Researcher: What surface does this 83-residue minibinder cover? Its target is a helix-turn-helix protein from Flavobacteriales, possibly just one domain of it.

The target sequence is: MAIKNDKKKLNKTNALINKHLCNFIADKFLRVTKNQEGKSISQNQYSDMVGLSSSTISKLKSLEGYNIPISTIYNICRHEKYSLKVLFKEFEDKYGVDIPE

The starting binder is: MSKKELARALAEILEKVLRESLKKGDSPEEVVKKMSKYLKEAEVRDVLRGVTHEIYVSGKRSKEQKKALQALYNTIDEIDQND

Modeller: It covers a patch of helices and loops, including the target's helical Lys19, His20 and Asn23 and its loop residues Arg31, Leu63 and Glu64. The binder faces them with helices 3 and 4. All structures and outcomes here are computed, with each swap judged from a predicted interface and nothing measured.

Researcher: What comes of isoleucine in place of Thr52 and valine in place of His53, on binder helix 3?

Modeller: That variant ranks worse than the start. His53 hydrogen-bonds to the target's Lys19 backbone and rests against its His20, Asn23 and Leu63, while Thr52 only grazes that leucine. The variant cannot be placed reliably, and neither swap can be singled out.

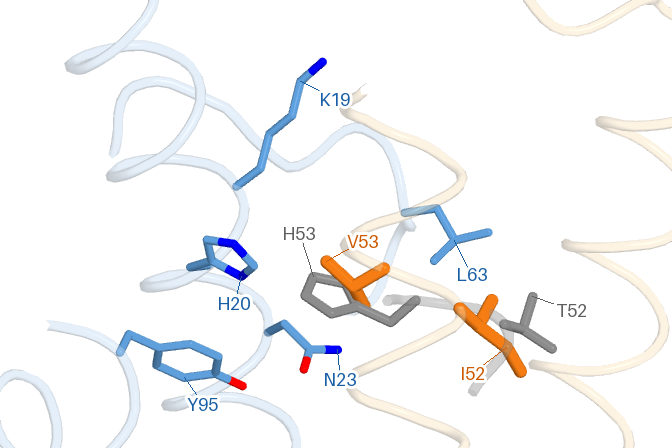
Isoleucine in place of Thr52 and valine in place of His53, with old side chains gray, new ones orange, and target Lys19, His20, Asn23 and Leu63 blue. In every panel, a dashed line is a polar contact in that particular model; the description keeps to bonds found in a majority of the models.

Researcher: And on helix 4, arginine in place of both Leu69 and Tyr73?

Modeller: The calculation disfavors the pair. Tyr73 hydrogen-bonds to target Asn23 and Arg31 and leans on target Leu63, which Leu69 hardly reaches. Where the arginines would sit is uncertain.

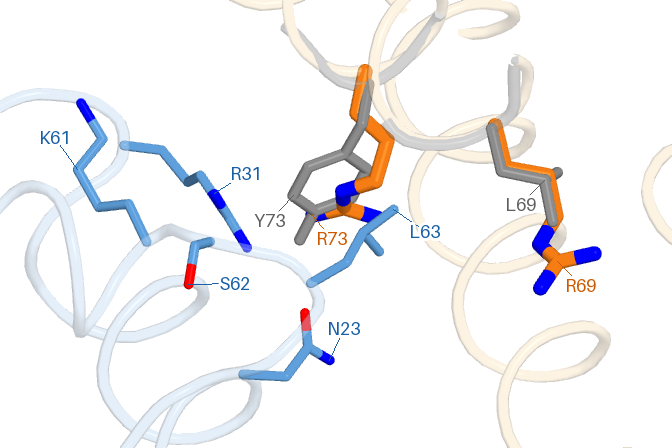
Arginine in place of Leu69 and Tyr73, overlaid on the earlier pose beside target Asn23, Arg31 and Leu63.

Researcher: What about phenylalanine in place of Tyr56 with threonine in place of Val57?

Modeller: The ranking is essentially unchanged, so the start remains the current lead. Phenylalanine lies against target Lys19, Leu63 and Glu64 but lacks the hydroxyl that bonded to that glutamate. Threonine keeps contact with target Lys19 and loses Leu16, while binder Gln81 gains a hydrogen bond to the target's Arg31 backbone.

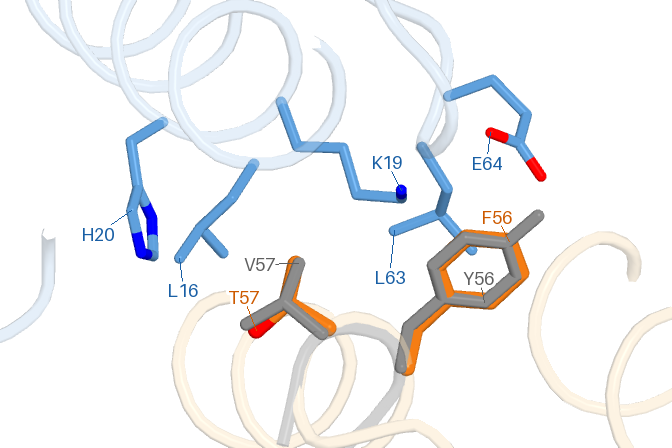
Phenylalanine in place of Tyr56 and threonine in place of Val57, near target Leu16, Lys19, Leu63 and Glu64.

Researcher: How does tyrosine in place of His53 fare?

Modeller: It ranks far better and becomes the current lead. Tyrosine keeps histidine's contacts, adds packing against target Lys19, and hydrogen-bonds to both the backbone and side chain of target His20. The longer, hydroxyl-tipped ring probably fits this helix more fully, even though binder Tyr56 and Val57 lose their packing against target Lys19, and Val57 also against Leu16.

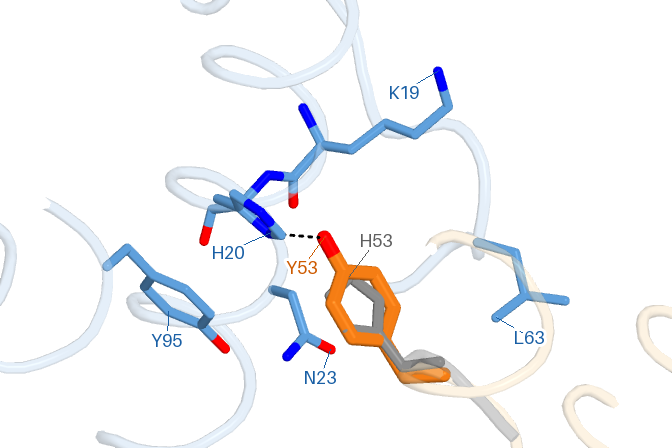
Tyrosine in place of His53, among target Lys19, His20, Asn23 and Leu63.

Researcher: With Tyr53 carried forward, what does tryptophan in place of Tyr73 do?

Modeller: It comes out about level and is not kept. The larger ring gives up hydrogen bonds to target Asn23 and Arg31, but lies against Arg31 and Leu63 and bonds to the Lys61 backbone. Binder Tyr53 loses its packing with target Lys19. The gains and losses may cancel.

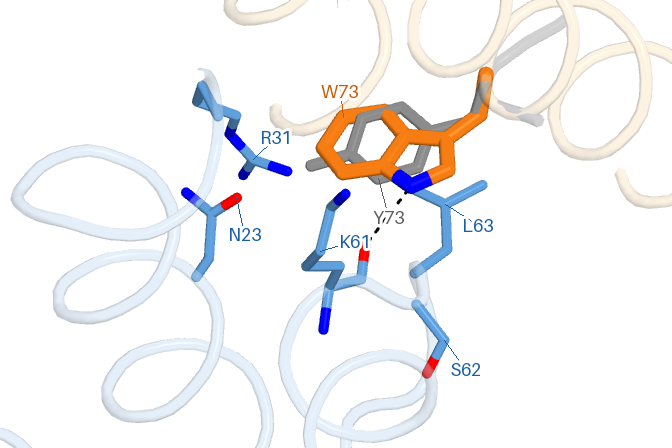
Tryptophan in place of Tyr73, beside target Asn23, Arg31, Lys61 and Leu63.

Researcher: And glutamate in place of Arg49 with leucine in place of Tyr73?

Modeller: This is strongly disfavored. Arg49 lies against target Arg31 despite their shared positive charge, so glutamate might seem a natural fit, but no dependable arrangement emerges. Leucine also cannot make tyrosine's side-chain hydrogen bonds, so either swap could be responsible.

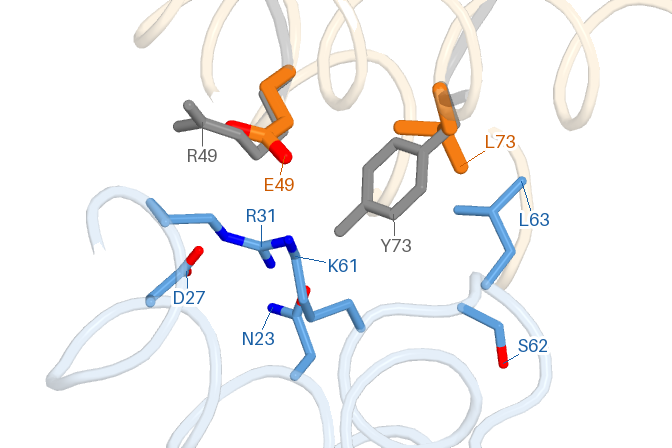
Glutamate in place of Arg49 and leucine in place of Tyr73, overlaid on the earlier pose near target Asn23, Asp27 and Arg31.

Researcher: Suppose glutamate in place of Arg49 comes with serine in place of Gln70?

Modeller: That ranks far worse than the current lead, with the binder's position unresolved. Gln70 normally rests on target Leu63, which serine may be too short to reach. Glutamate is common to both pairs, which casts suspicion on it without isolating it.

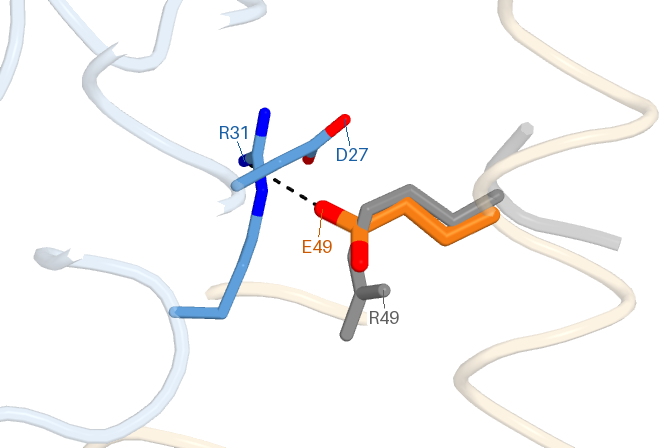
Glutamate in place of Arg49, beside target Asp27 and Arg31.

Researcher: What about valine in place of Tyr53, alone?

Modeller: The calculation heavily disfavors it and settles on no clear placement. A short, branched side chain presumably cannot span target Lys19, His20, Asn23 and Leu63, and it has no hydroxyl for hydrogen bonding.

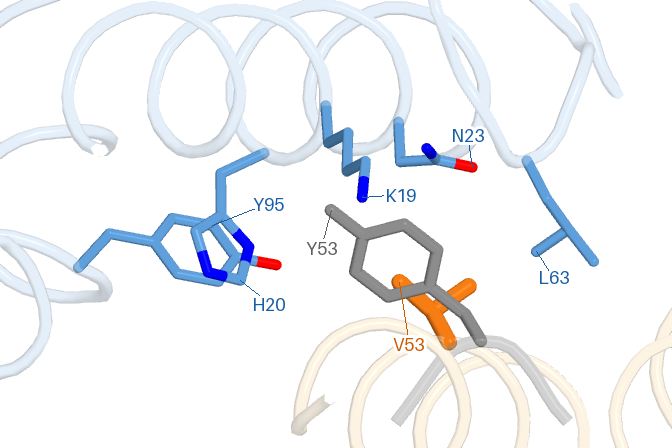
Valine in place of Tyr53, with target Lys19, His20, Asn23 and Leu63.

Researcher: How about valine in place of Ile55 and phenylalanine in place of Tyr56?

Modeller: This variant ranks better, and both swaps enter the current lead. Position 55 has no lasting target contact either way. Phenylalanine loses the hydrogen bond to target Glu64, still lies against Leu63 and Glu64, and adds Lys19. Binder Gln70 gains a hydrogen bond to the target's Leu63 backbone. Closer seating may explain the gain, but phenylalanine cannot take sole credit, particularly as its earlier pairing made no difference.

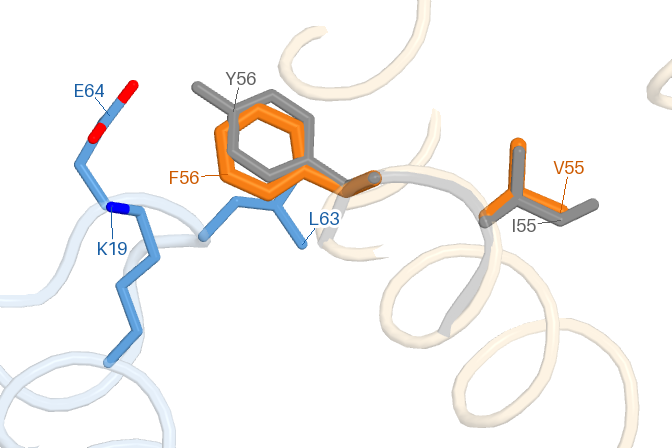
Valine in place of Ile55 and phenylalanine in place of Tyr56, with target Lys19, Leu63 and Glu64.

Researcher: What does histidine in place of Tyr53 do in this setting?

Modeller: It ranks far worse. Histidine still touches target Lys19 and Asn23 and hydrogen-bonds to His20, but the backbone bonds disappear, along with packing against His20 and Leu63. Binder Val57 regains target Lys19, apparently too little to compensate.

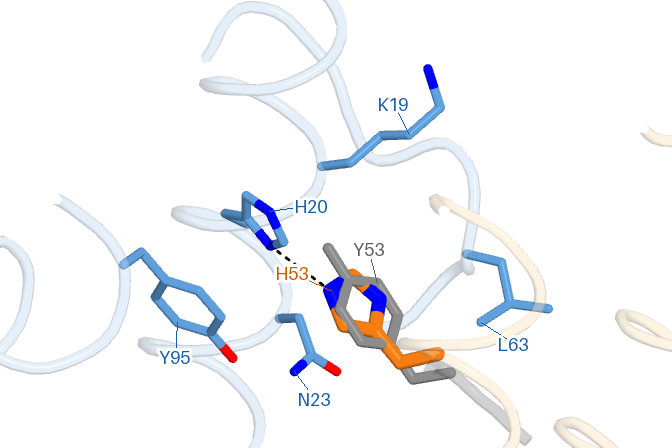
Histidine in place of Tyr53, near target Lys19, His20, Asn23 and Leu63.

Researcher: And methionine in place of Gln70?

Modeller: Methionine is strongly disfavored. It preserves the packing against target Leu63 but loses the hydrogen bond to that residue's backbone. Since the two side chains are similar in size, glutamine's amide is probably what matters.

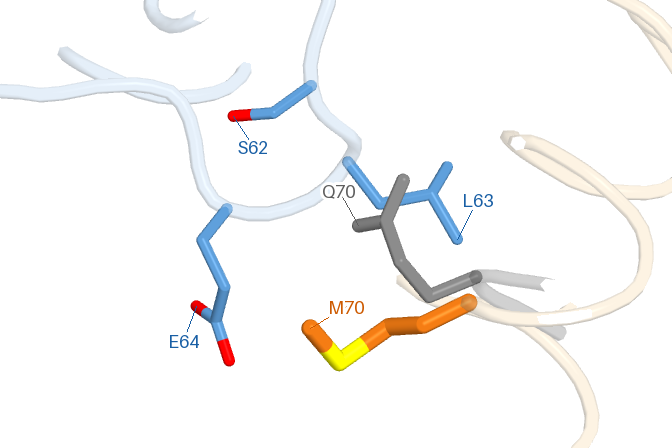
Methionine in place of Gln70, beside target Ser62, Leu63 and Glu64.

Researcher: What if histidine in place of Tyr53 accompanies tyrosine in place of Phe56?

Modeller: Together they rank far worse. Tyr56 recovers its hydrogen bond to target Glu64, and binder Val57 meets target Lys19, but histidine again lacks the bonds to the target's Lys19 and His20 backbone. A hydroxyl at 56 seems no substitute for tyrosine at 53.

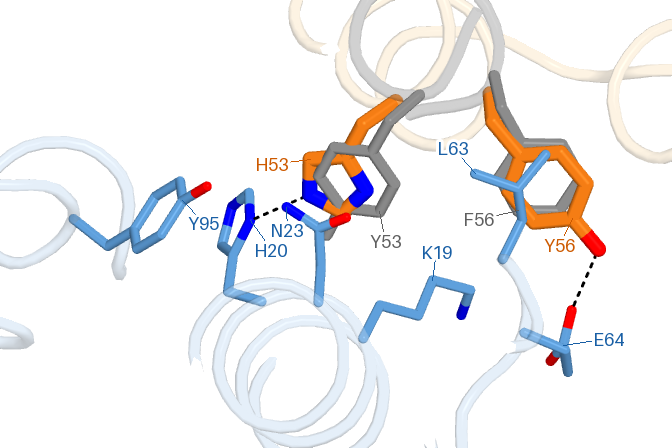
Histidine in place of Tyr53 and tyrosine in place of Phe56, with target Lys19, His20, Leu63 and Glu64.

Researcher: How does methionine in place of Tyr53 compare?

Modeller: It ranks far worse than the current lead. The flexible chain reaches target Asn23 and Leu63 but loses both packing and hydrogen bonds at Lys19 and His20. Hydrophobic bulk alone appears insufficient here.

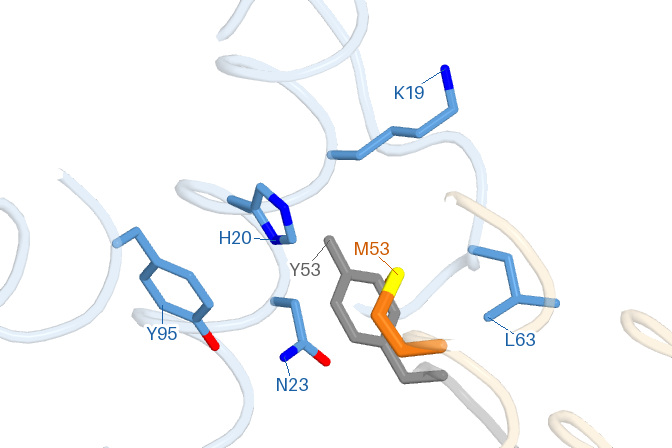
Methionine in place of Tyr53, among target Lys19, His20, Asn23 and Leu63.

Researcher: And valine in place of Arg49 with leucine in place of Val57?

Modeller: The calculation strongly disfavors them. In the current lead, Arg49 forms a salt bridge with target Asp27 and lies against Arg31, whereas valine merely brushes that aspartate. Position 57 stays peripheral with either residue, and binder Tyr73 picks up target Lys61. The lost salt bridge is a plausible cause, and nearby Asp27 could also repel glutamate, though none of these variants changes Arg49 alone.

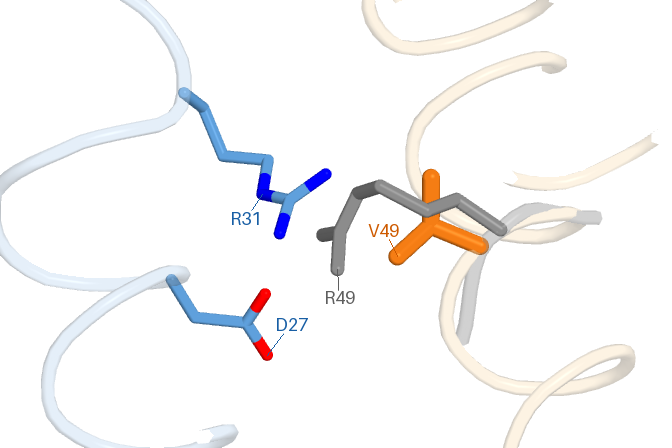
Valine in place of Arg49, beside target Asp27 and Arg31.

Researcher: What comes of aspartate in place of Tyr53?

Modeller: It ranks far worse, leaving no trustworthy picture of the complex. Aspartate can accept hydrogen bonds, but it is short and charged, and probably replaces neither tyrosine's reach toward target His20 nor its cover of Leu63.

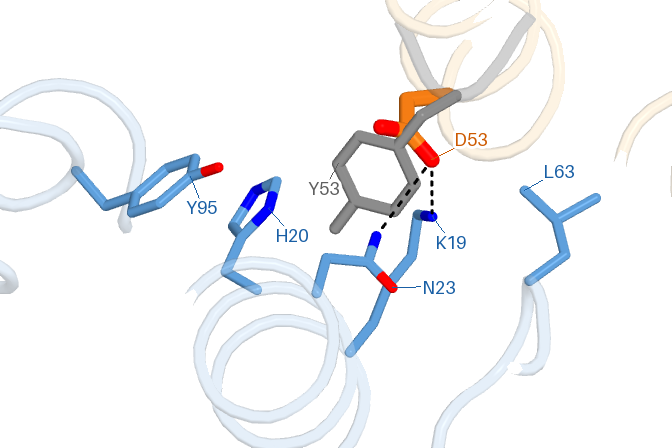
Aspartate in place of Tyr53, with target Lys19, His20, Asn23 and Leu63.

Researcher: What about arginine in place of Tyr73, by itself?

Modeller: The calculation favors it, and it joins the current lead. Arginine keeps the hydrogen bond to target Asn23 and the packing against Leu63, but leaves Arg31. That target arginine now forms salt bridges with binder Asp46 and Asp80, perhaps because the ring's departure frees it. Binder Gln81 also meets target Val32, while binder Asp77 loses its salt bridge to target Lys61. The earlier, disfavored Arg73 variant also carried Arg69 and lacked the swaps kept since, so context seems to matter.

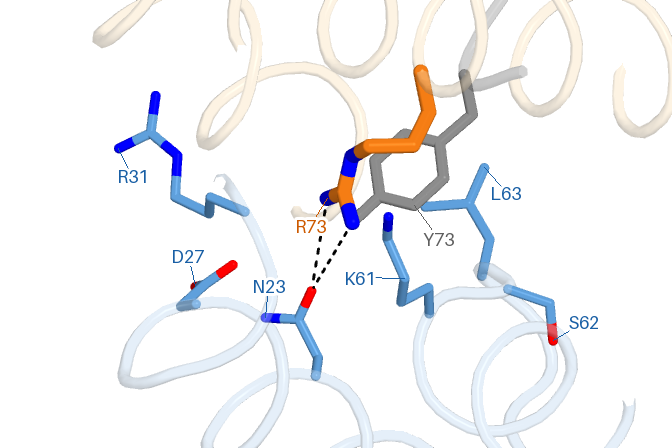
Arginine in place of Tyr73, near target Asn23, Arg31, Lys61 and Leu63.

Researcher: And valine in place of Phe56?

Modeller: That ranks worse. The ring spans target Lys19, Leu63 and Glu64, while valine reaches only Leu63. Binder Asp77 regains its salt bridge to target Lys61, but the lost coverage seems to count for more.

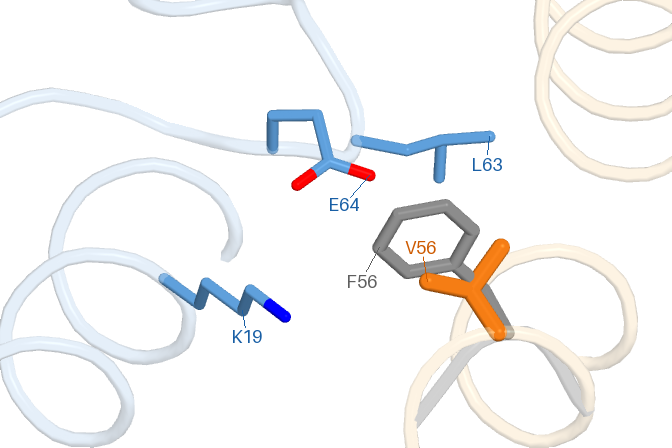
Valine in place of Phe56, beside target Lys19, Leu63 and Glu64.

Researcher: How do proline in place of Asp46 and alanine in place of Tyr53 fare?

Modeller: They are heavily disfavored. Proline touches target Arg31 without the salt bridge, and alanine only skims target Asn23 and Leu63. Binder Thr52 and Val57 gain packing, but binder Gln81 loses target Val32 and Ser40. Removing tyrosine probably hurts, as before, though proline may contribute.

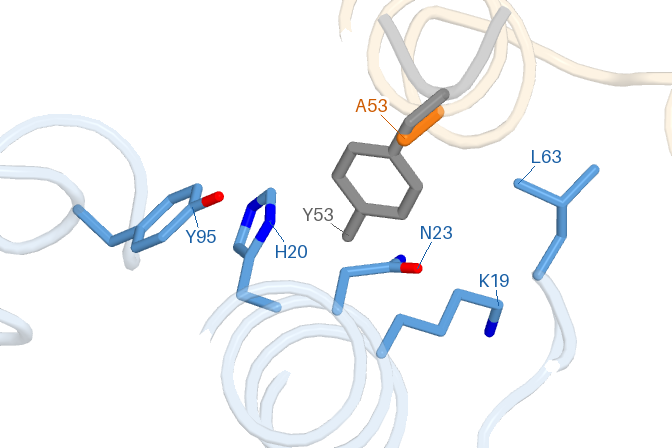
Alanine in place of Tyr53, with target Lys19, His20, Asn23, Leu63 and Tyr95.

Researcher: Which design is best overall?

Modeller: The one carrying Tyr53, Val55, Phe56 and Arg73. It ranks far better than the start and its interface is confidently predicted, though whether it really binds is unknown.

Its sequence is: MSKKELARALAEILEKVLRESLKKGDSPEEVVKKMSKYLKEAEVRDVLRGVTYEVFVSGKRSKEQKKALQALRNTIDEIDQND

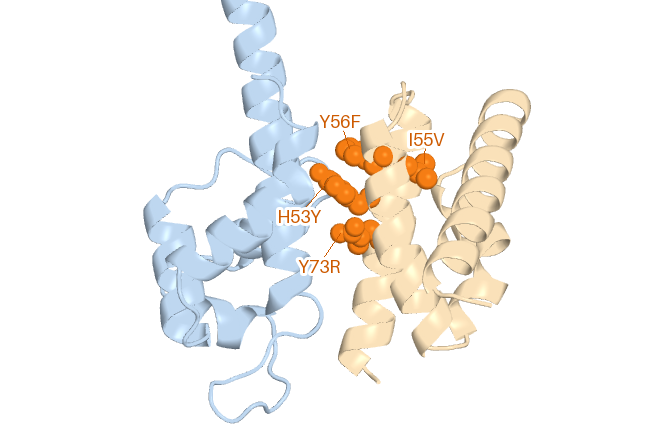
The final complex, with the target pale blue, the binder pale orange and side chains that differ from the start as orange spheres.

Researcher: So what does this target want from a binder?

Modeller: Above all, the predictions favor tyrosine at binder position 53, hydrogen-bonding to target Lys19 and His20 while touching Asn23, Leu63 and Tyr95. Around target Leu63, they favor an aromatic ring at binder position 56, glutamine at 70 to bond with the loop backbone, and, in this setting, arginine at 73 to reach target Asn23. The favored design also pairs binder Arg49 with target Asp27, and binder Asp46 and Asp80 with target Arg31, while binder Gln81 hydrogen-bonds to target loops, though their separate contributions are untested.

The predictions argue against histidine, aliphatic side chains or aspartate at 53, a small side chain like valine at 56, and losing the amide at 70. Less certainly, they disfavor removing the positive charge at 49, even with a like charge nearby.